The target was the bacterial glycerol uptake operon antiterminator regulatory protein.

Target sequence: MWDGFFKNIINNPIVAAINDLNKAEAAINSPCKIIFLLAGDIFNIKSIVDRVKENHKLIYVHIDLMEGFSKDIIALRFINENIGPDGIITTRGNIVKAAKEMNIFAIQRLFVLDSLSLDTGIKSIRSTRPDAIEILPGIMPRVTKAIHSETKIPVITGGLISKKDDVIQNLRSGAIGVSTSKEEIWYM

Starting minibinder sequence: MTREEKRRALRELKRLAREIAEEFGEEVSVLGLFRLAELAVERGAADEFLRAFREKRERLRRRLQ

Folding the sequences together gives this model.
């Protein structure tokens, strides 16, 4: 389970991010092996997760963005036990820690907007130790290298990924994968 | 795994990563693969990742046929 993410990202480093549920079927039918679910609610999340897993892909749910759930550890437990994604994405350090204690694959999402948010993010990662880090925006090669150097945790980049060169640049900077909602990049 | 076995496994994983990146550099991150190699050895998963790296190489090579 833990190594499933990394084996699949080796297979295809482009992650399909679903921020509009109308694109869920396109993501499922794409060459991408890993899906980040960034939209959904208590009524539809299970059917989406089941649909993705039936198609032999991995799905990671951004629990902060799922509507109808509290933003706490009880919601994390419910999602893990009753919905069963392959792991979770969150910006919240306490949720990362709880997920790790429950043996749930945890991706910590960081928004890097300035030197303060970078420093704060690195300190958080050192304490929480997620299985992977997603950083936004995705066109900051020196930031990608710095975060891995400071934490030793694999980095995925996301946001502002609109063309092939963005993907290539992020991979060259040391990201193990690139997350994008841009459908045409899923077919690279 | 002994310390010697870990070092040997890490060398082989990095060799495969360089080979893949050299031939298919636009589709993989050599730095990313190196970091995954280090993680795999640390977590005792080197054999699984050696298989994954070899499978990736074979898949990429099949595209050229």
């Amino acid at each position: 389970m833990w190594d499933g993410f990394f084996k699949n990202i080796i297979n295809n480093p482009i992650v399909a991010a679903i921020n509009d549920l109308n694109k869920a079927e396109a993501a499922i039918n794409s060459p991408c092996k890993i899906i980040f679910l960034l939209a959904g609610d208590i009524f539809n999340i299970k059917s989406i997760v089941d649909r993705v897993k039936e198609n032999h892909k991995l799905i990671y749910v951004h629990i902060d963005l799922m509507e109808g759930f509290s933003k706490d550890i009880i919601a994390l437990r419910f999602i893990n036990e009753n919905i069963g994604p392959d792991g979770i994405i969150t910006t919240r350090g306490n949720i990362v820690k709880a997920a790790k204690e429950m043996n749930i694959f945890a991706i910590q999402r960081l928004f890097v907007l300035d030197s303060l948010s970078l420093d704060t993010g690195i300190k958080s990662i050192r304490s929480t130790r997620p299985d992977a880090i997603e950083i936004l925006p995705g066109i900051m090669p020196r930031v990608t290298k710095a975060i891995h150097s400071e934490t030793k945790i694999p980095v995925i980049t996301g946001g502002l990924i609109s063309k092939k060169d963005d993907v290539i640049q992020n991979l060259r900077s040391g990201a193990i994968g690139v997350s994008t909602s841009k459908e045409e990049i899923w077919y690279m | 795994m002994t310390r010697e076995e870990k070092r040997r496994a890490l060398r082989e994983l990095k060799r495969l990563a360089r080979e893949i990146a050299e031939e298919f550099g636009e589709e993989v991150s050599v730095l990313g693969l190196f970091r995954l190699a280090e993680l795999a050895v640390e977590r005792g998963a080197a054999d699984e990742f050696l298989r994954a790296f070899r499978e990736k190489r074979e898949r990429l090579r099949r595209r050229l046929q």

All structures and binding outcomes described here were computed predictions, with no experimental measurements behind them.

The first variant carried the binder mutation E27D and was predicted to bind worse than the starting design, which remained the reference. E27 lay in a loop and only grazed target P13 and L171. Aspartate kept the charge on a shorter side chain, but the variant could not be placed reliably on the target, and such marginal contacts did not explain the loss.

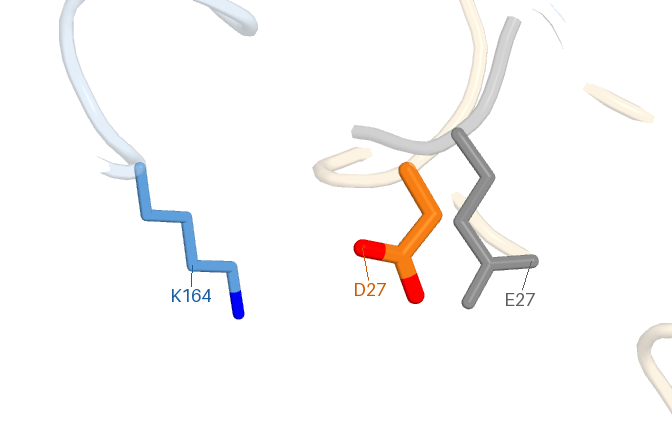
E27D is shown with target K164, with the old side chain in gray, the new one in orange and the target in blue. The close-ups each come from a single predicted structure, whose polar contacts are dashed; the text goes by what most predictions agree on, which may be fewer bonds.

With R35Y+R43W, both in binder helix 2, predicted affinity decreased sharply. In the reference, R35 lay against target H148 and hydrogen-bonded to it, while R43 rested on target W2, close to the like charge of target K100. No dependable complex was obtained with rigid aromatic rings replacing these flexible side chains, and the loss could not be assigned to either mutation.

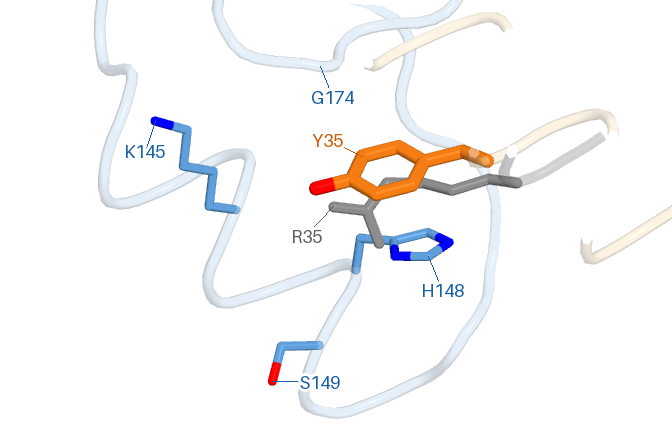
R35Y is shown with target K145, H148, S149 and G174.

E48Y, in helix 3, was predicted to be deleterious. Binder E48 sat near target D3, so removing its negative charge might have been expected to relieve a repulsion. The tyrosine variant had no well-defined binding mode, however, and the contacts gave no reason for the decline.

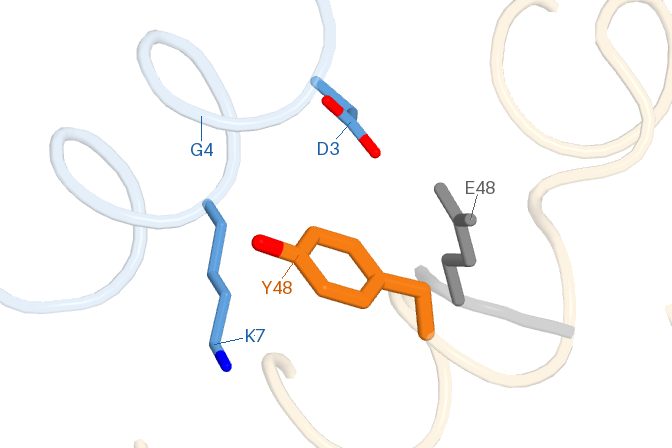
E48Y is shown with target D3, G4 and K7.

The predicted effect of L36Y+R59H was strongly negative. Binder L36, in helix 2, nestled against a hydrophobic patch formed by target F6, I10 and I176, and binder R59, in helix 3, leaned on target N11. The variant's position on the target was uncertain. A larger ring bearing a polar hydroxyl may have suited the patch poorly, although a cost from R59H could not be excluded.

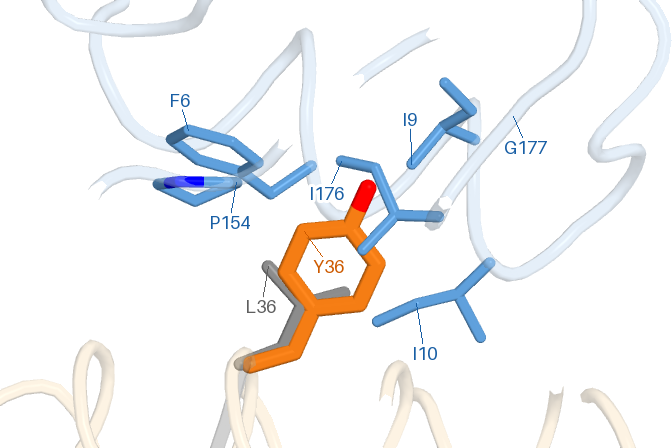
L36Y is overlaid on the reference pose with target F6, I9, I10, P154, I176 and G177.

L36Y+A52Y was predicted to bind far worse than the reference. Binder A52, in helix 3, had only brushed target K7 and I10, so both tyrosines added bulk around target I10, and no reliable complex emerged. The recurrence of L36Y cast suspicion on that mutation, but it was never tested alone.

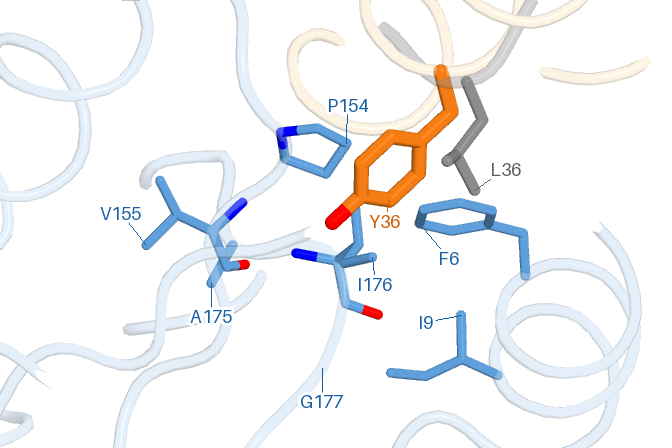
L36Y is overlaid on the reference pose with target F6, I9, P154, V155, A175, I176 and G177.

The single mutation L36A caused a large decrease in predicted affinity and left the binding mode unresolved. Alanine was probably too short to reach target F6, I10 and I176 as leucine had. Together with the tyrosine variants, this suggested that the patch required a nonpolar side chain of about leucine's size.

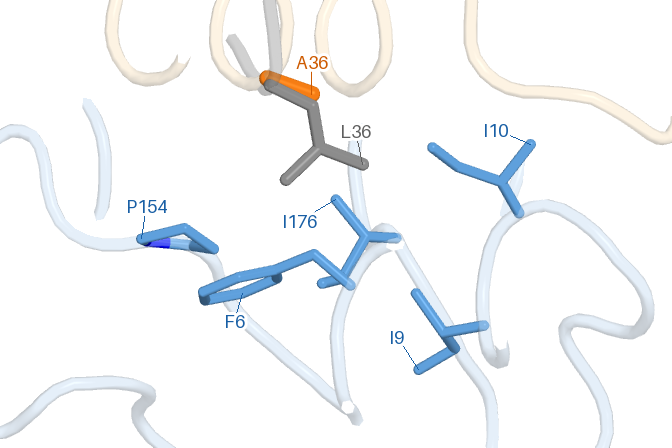
L36A is overlaid on the reference pose with target F6, I9, I10, P154 and I176.

A45K, in helix 3, was predicted to be strongly beneficial. Whereas the alanine had scarcely reached target W2, the lysine formed a salt bridge with target D3. The gain plausibly came from giving that acid a positive partner where it otherwise faced the like charge of binder E48. Although binder S29 lost its hydrogen bond to the backbone of target A175, this variant became the reference.

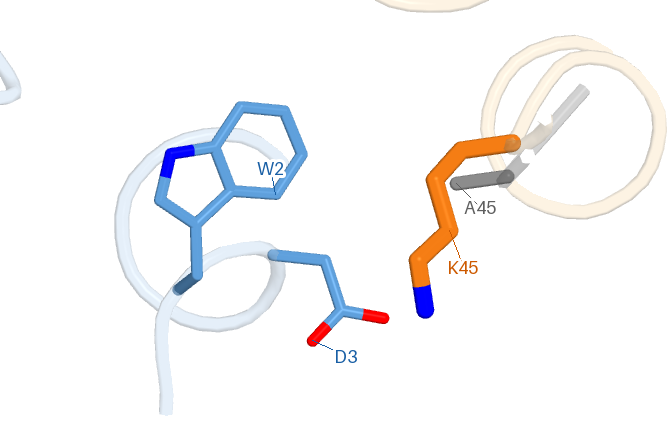
A45K is shown with target W2 and D3.

On this background, L31K in helix 2 was predicted to be neutral and was not retained. Both leucine and lysine lay against target G174, but lysine also brought a positive charge near target K145. Its aliphatic stem may have stood in for leucine, with the flexible tip limiting any repulsion.

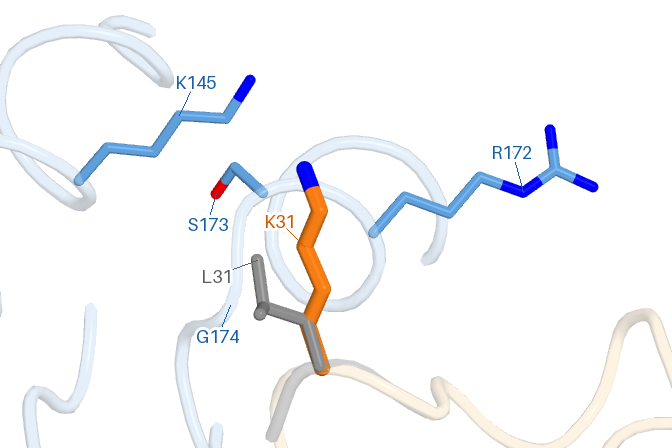
L31K is shown with target K145, R172, S173 and G174.

Predicted affinity was essentially unchanged by the loop mutation E26S, and the reference was kept. Binder E26 formed a salt bridge with target R172 in the reference, whereas serine made only glancing contact with target I168. That bridge apparently contributed little, as is common for charge pairs that compete with water.

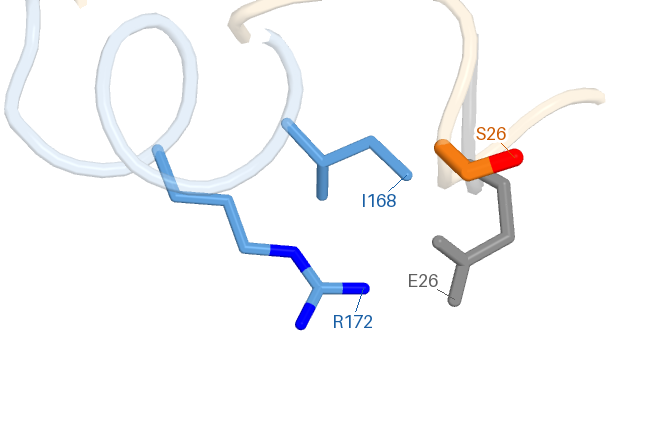
E26S is shown with target I168 and R172.

R35L+F53Y had a positive predicted effect and was carried forward alongside A45K. Binder R35 had contacted target H148 and G174, with hydrogen bonds to H148 and to the backbone of S173 and G174. Leucine gave up those bonds and settled against target H148, K152, I153 and P154. In helix 3, binder Y53 met target I10 just as phenylalanine had.

Elsewhere, binder E26 gained contact with target I168, binder L36 reached target P154, and binder S29 recovered its bond to target A175. Binder L39, E48 and A52 lost their packing against target F6, K7 and I10, respectively. Better nonpolar fit at position 35 was a plausible source of the gain, but neither mutation was isolated.

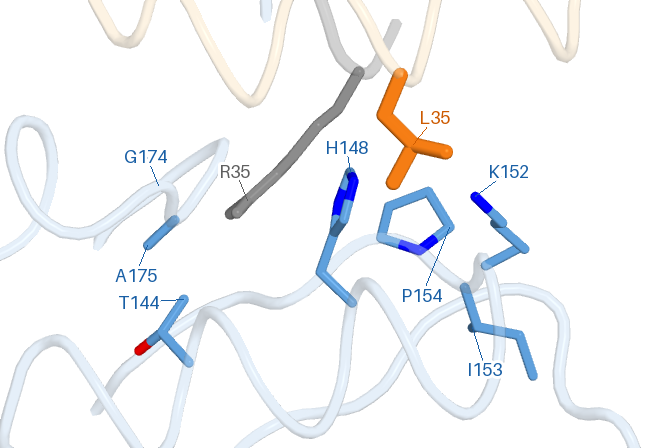
R35L is shown with target T144, H148, K152, I153, P154, G174 and A175.

Adding L31D increased predicted affinity, and this variant became the reference. Leucine had rested on target G174, while aspartate only skimmed target H148 and G174, so direct contacts did not account for the improvement. A longer-range attraction to target K145 was possible, but no salt bridge appeared, and lysine at this position had earlier carried no evident penalty.

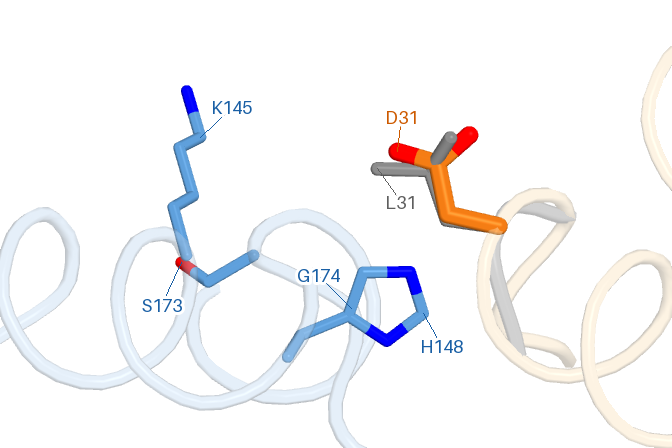
L31D is shown with target K145, H148, S173 and G174.

The L35W variant was predicted to bind much worse. Tryptophan kept the contact with target H148 but lost those that leucine made with target K152, I153 and P154. The broad, rigid indole probably could not follow this surface as a compact branched chain did, suggesting that shape mattered more than hydrophobicity alone. The earlier R35Y+R43W result was consistent with this reading.

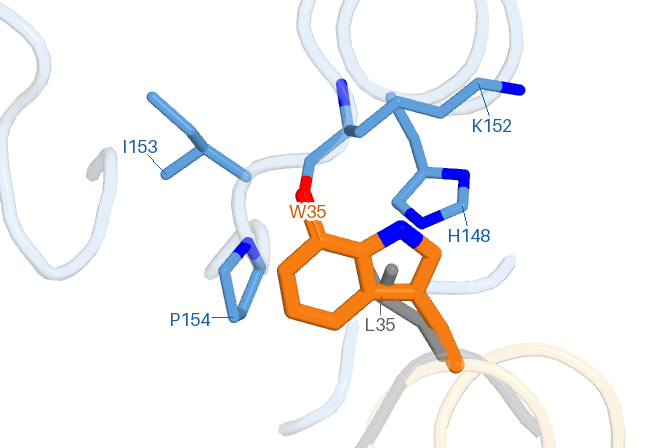
L35W is shown with target H148, K152, I153 and P154.

S29A, in the loop before helix 2, was predicted to be highly deleterious. Binder S29 sat against target L171 and hydrogen-bonded to the backbone of target L171 and A175. With alanine, the binder could not be positioned with confidence. Because the mutation removed only a hydroxyl, those bonds were inferred to anchor the loop.

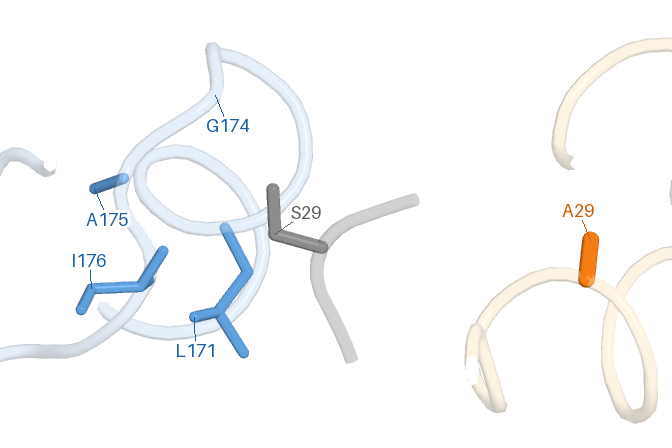
S29A is overlaid on the reference pose with target L171, G174, A175 and I176.

For L33A+K56Q, the predicted effect was strongly negative. Binder K56, in helix 3, had lain along target I10 and N11 and hydrogen-bonded to the backbone of both, whereas glutamine kept these interactions only with I10. In helix 2, L33A removed a faint contact with target I10, and binder E26 also lost its packing against target I168. The loss of target N11 may have mattered, as may weaker support for the binder's own fold without L33; the two could not be separated.

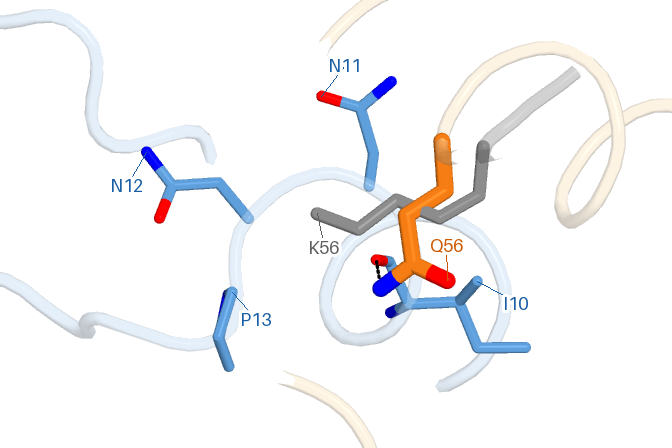
K56Q is shown with target I10, N11, N12 and P13.

S29V markedly decreased predicted affinity, and no trustworthy complex was obtained. Valine had no hydroxyl to offer the backbone of target L171 and A175, and its extra nonpolar surface evidently did not compensate. Its agreement with S29A supported a specific need for serine's hydrogen bonding.

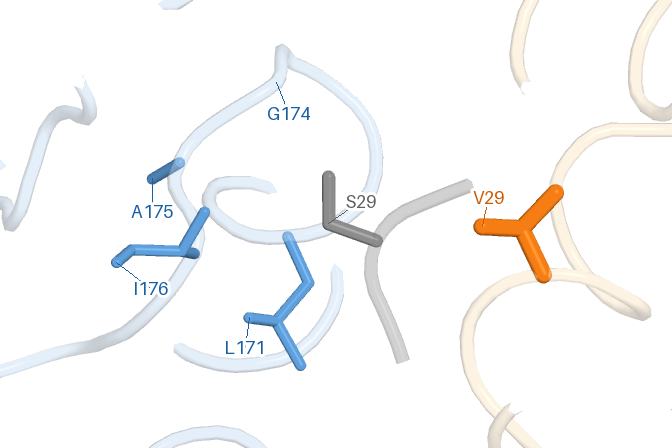
S29V is overlaid on the reference pose with target L171, G174, A175 and I176.

R43M+K56I was predicted to bind far worse than the reference. Methionine removed the binder's charge near target K100 but also replaced the arginine resting on target W2. Isoleucine lacked the reach of lysine and any side-chain donor for the backbone of target I10 and N11. The binding mode was uncertain, and although both variants that altered K56 fared poorly, each carried a second mutation.

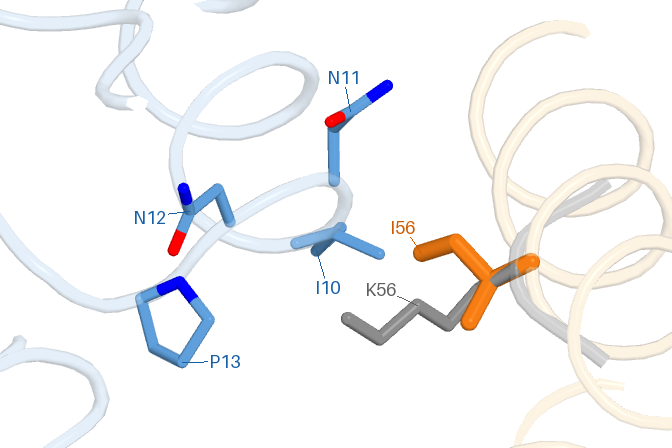
K56I is overlaid on the reference pose with target I10, N11, N12 and P13.

E26S, made again in the updated reference, was predicted to be neutral and was not adopted. Here glutamate and serine both lay against target I168. As before, the position seemed to depend little on glutamate's length or charge.

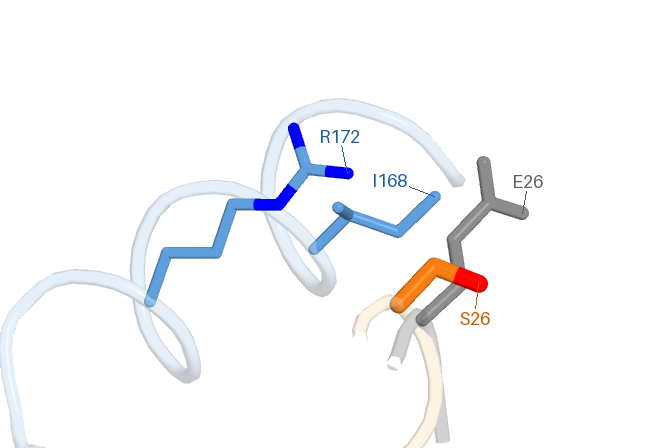
E26S is shown beside target I168 and R172.

The best design overall carried L31D+R35L+A45K+F53Y. It was predicted to bind far better than the starting design, and its interface was modelled with confidence.

Final minibinder sequence: MTREEKRRALRELKRLAREIAEEFGEEVSVDGLFLLAELAVERGKADEFLRAYREKRERLRRRLQ

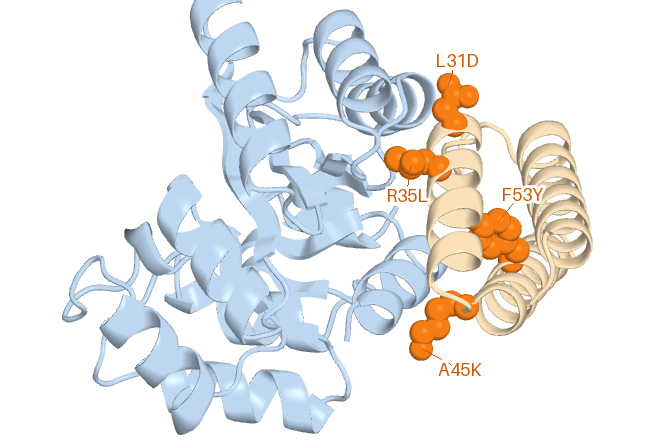
The whole final complex is shown with the target in pale blue, the binder in pale orange and the side chains that differ from the start as orange spheres.

Taken together, the predictions favored a binder with closely fitted aliphatic side chains in helix 2: leucine at position 36 against target F6, I10, P154 and I176, and leucine at 35 against target H148, K152, I153 and P154. Binder L39 and F49, which were never varied, and an aromatic ring at 53 extended this packing around target W2 and I10. The favored polar groups were serine at binder position 29 for the backbone of target L171 and A175, lysine at 45 for target D3, and aspartate at 31, whose benefit remained unexplained. Keeping binder K56 for the backbone of target I10 and N11, and binder R43 against target W2, was supported only by paired mutations.

The predictions argued against alanine or valine at binder position 29, tryptophan at 35, and alanine or probably tyrosine at 36. E27D and E48Y were also disfavored, for reasons the contacts did not reveal, whereas position 26 accepted glutamate and serine about equally well.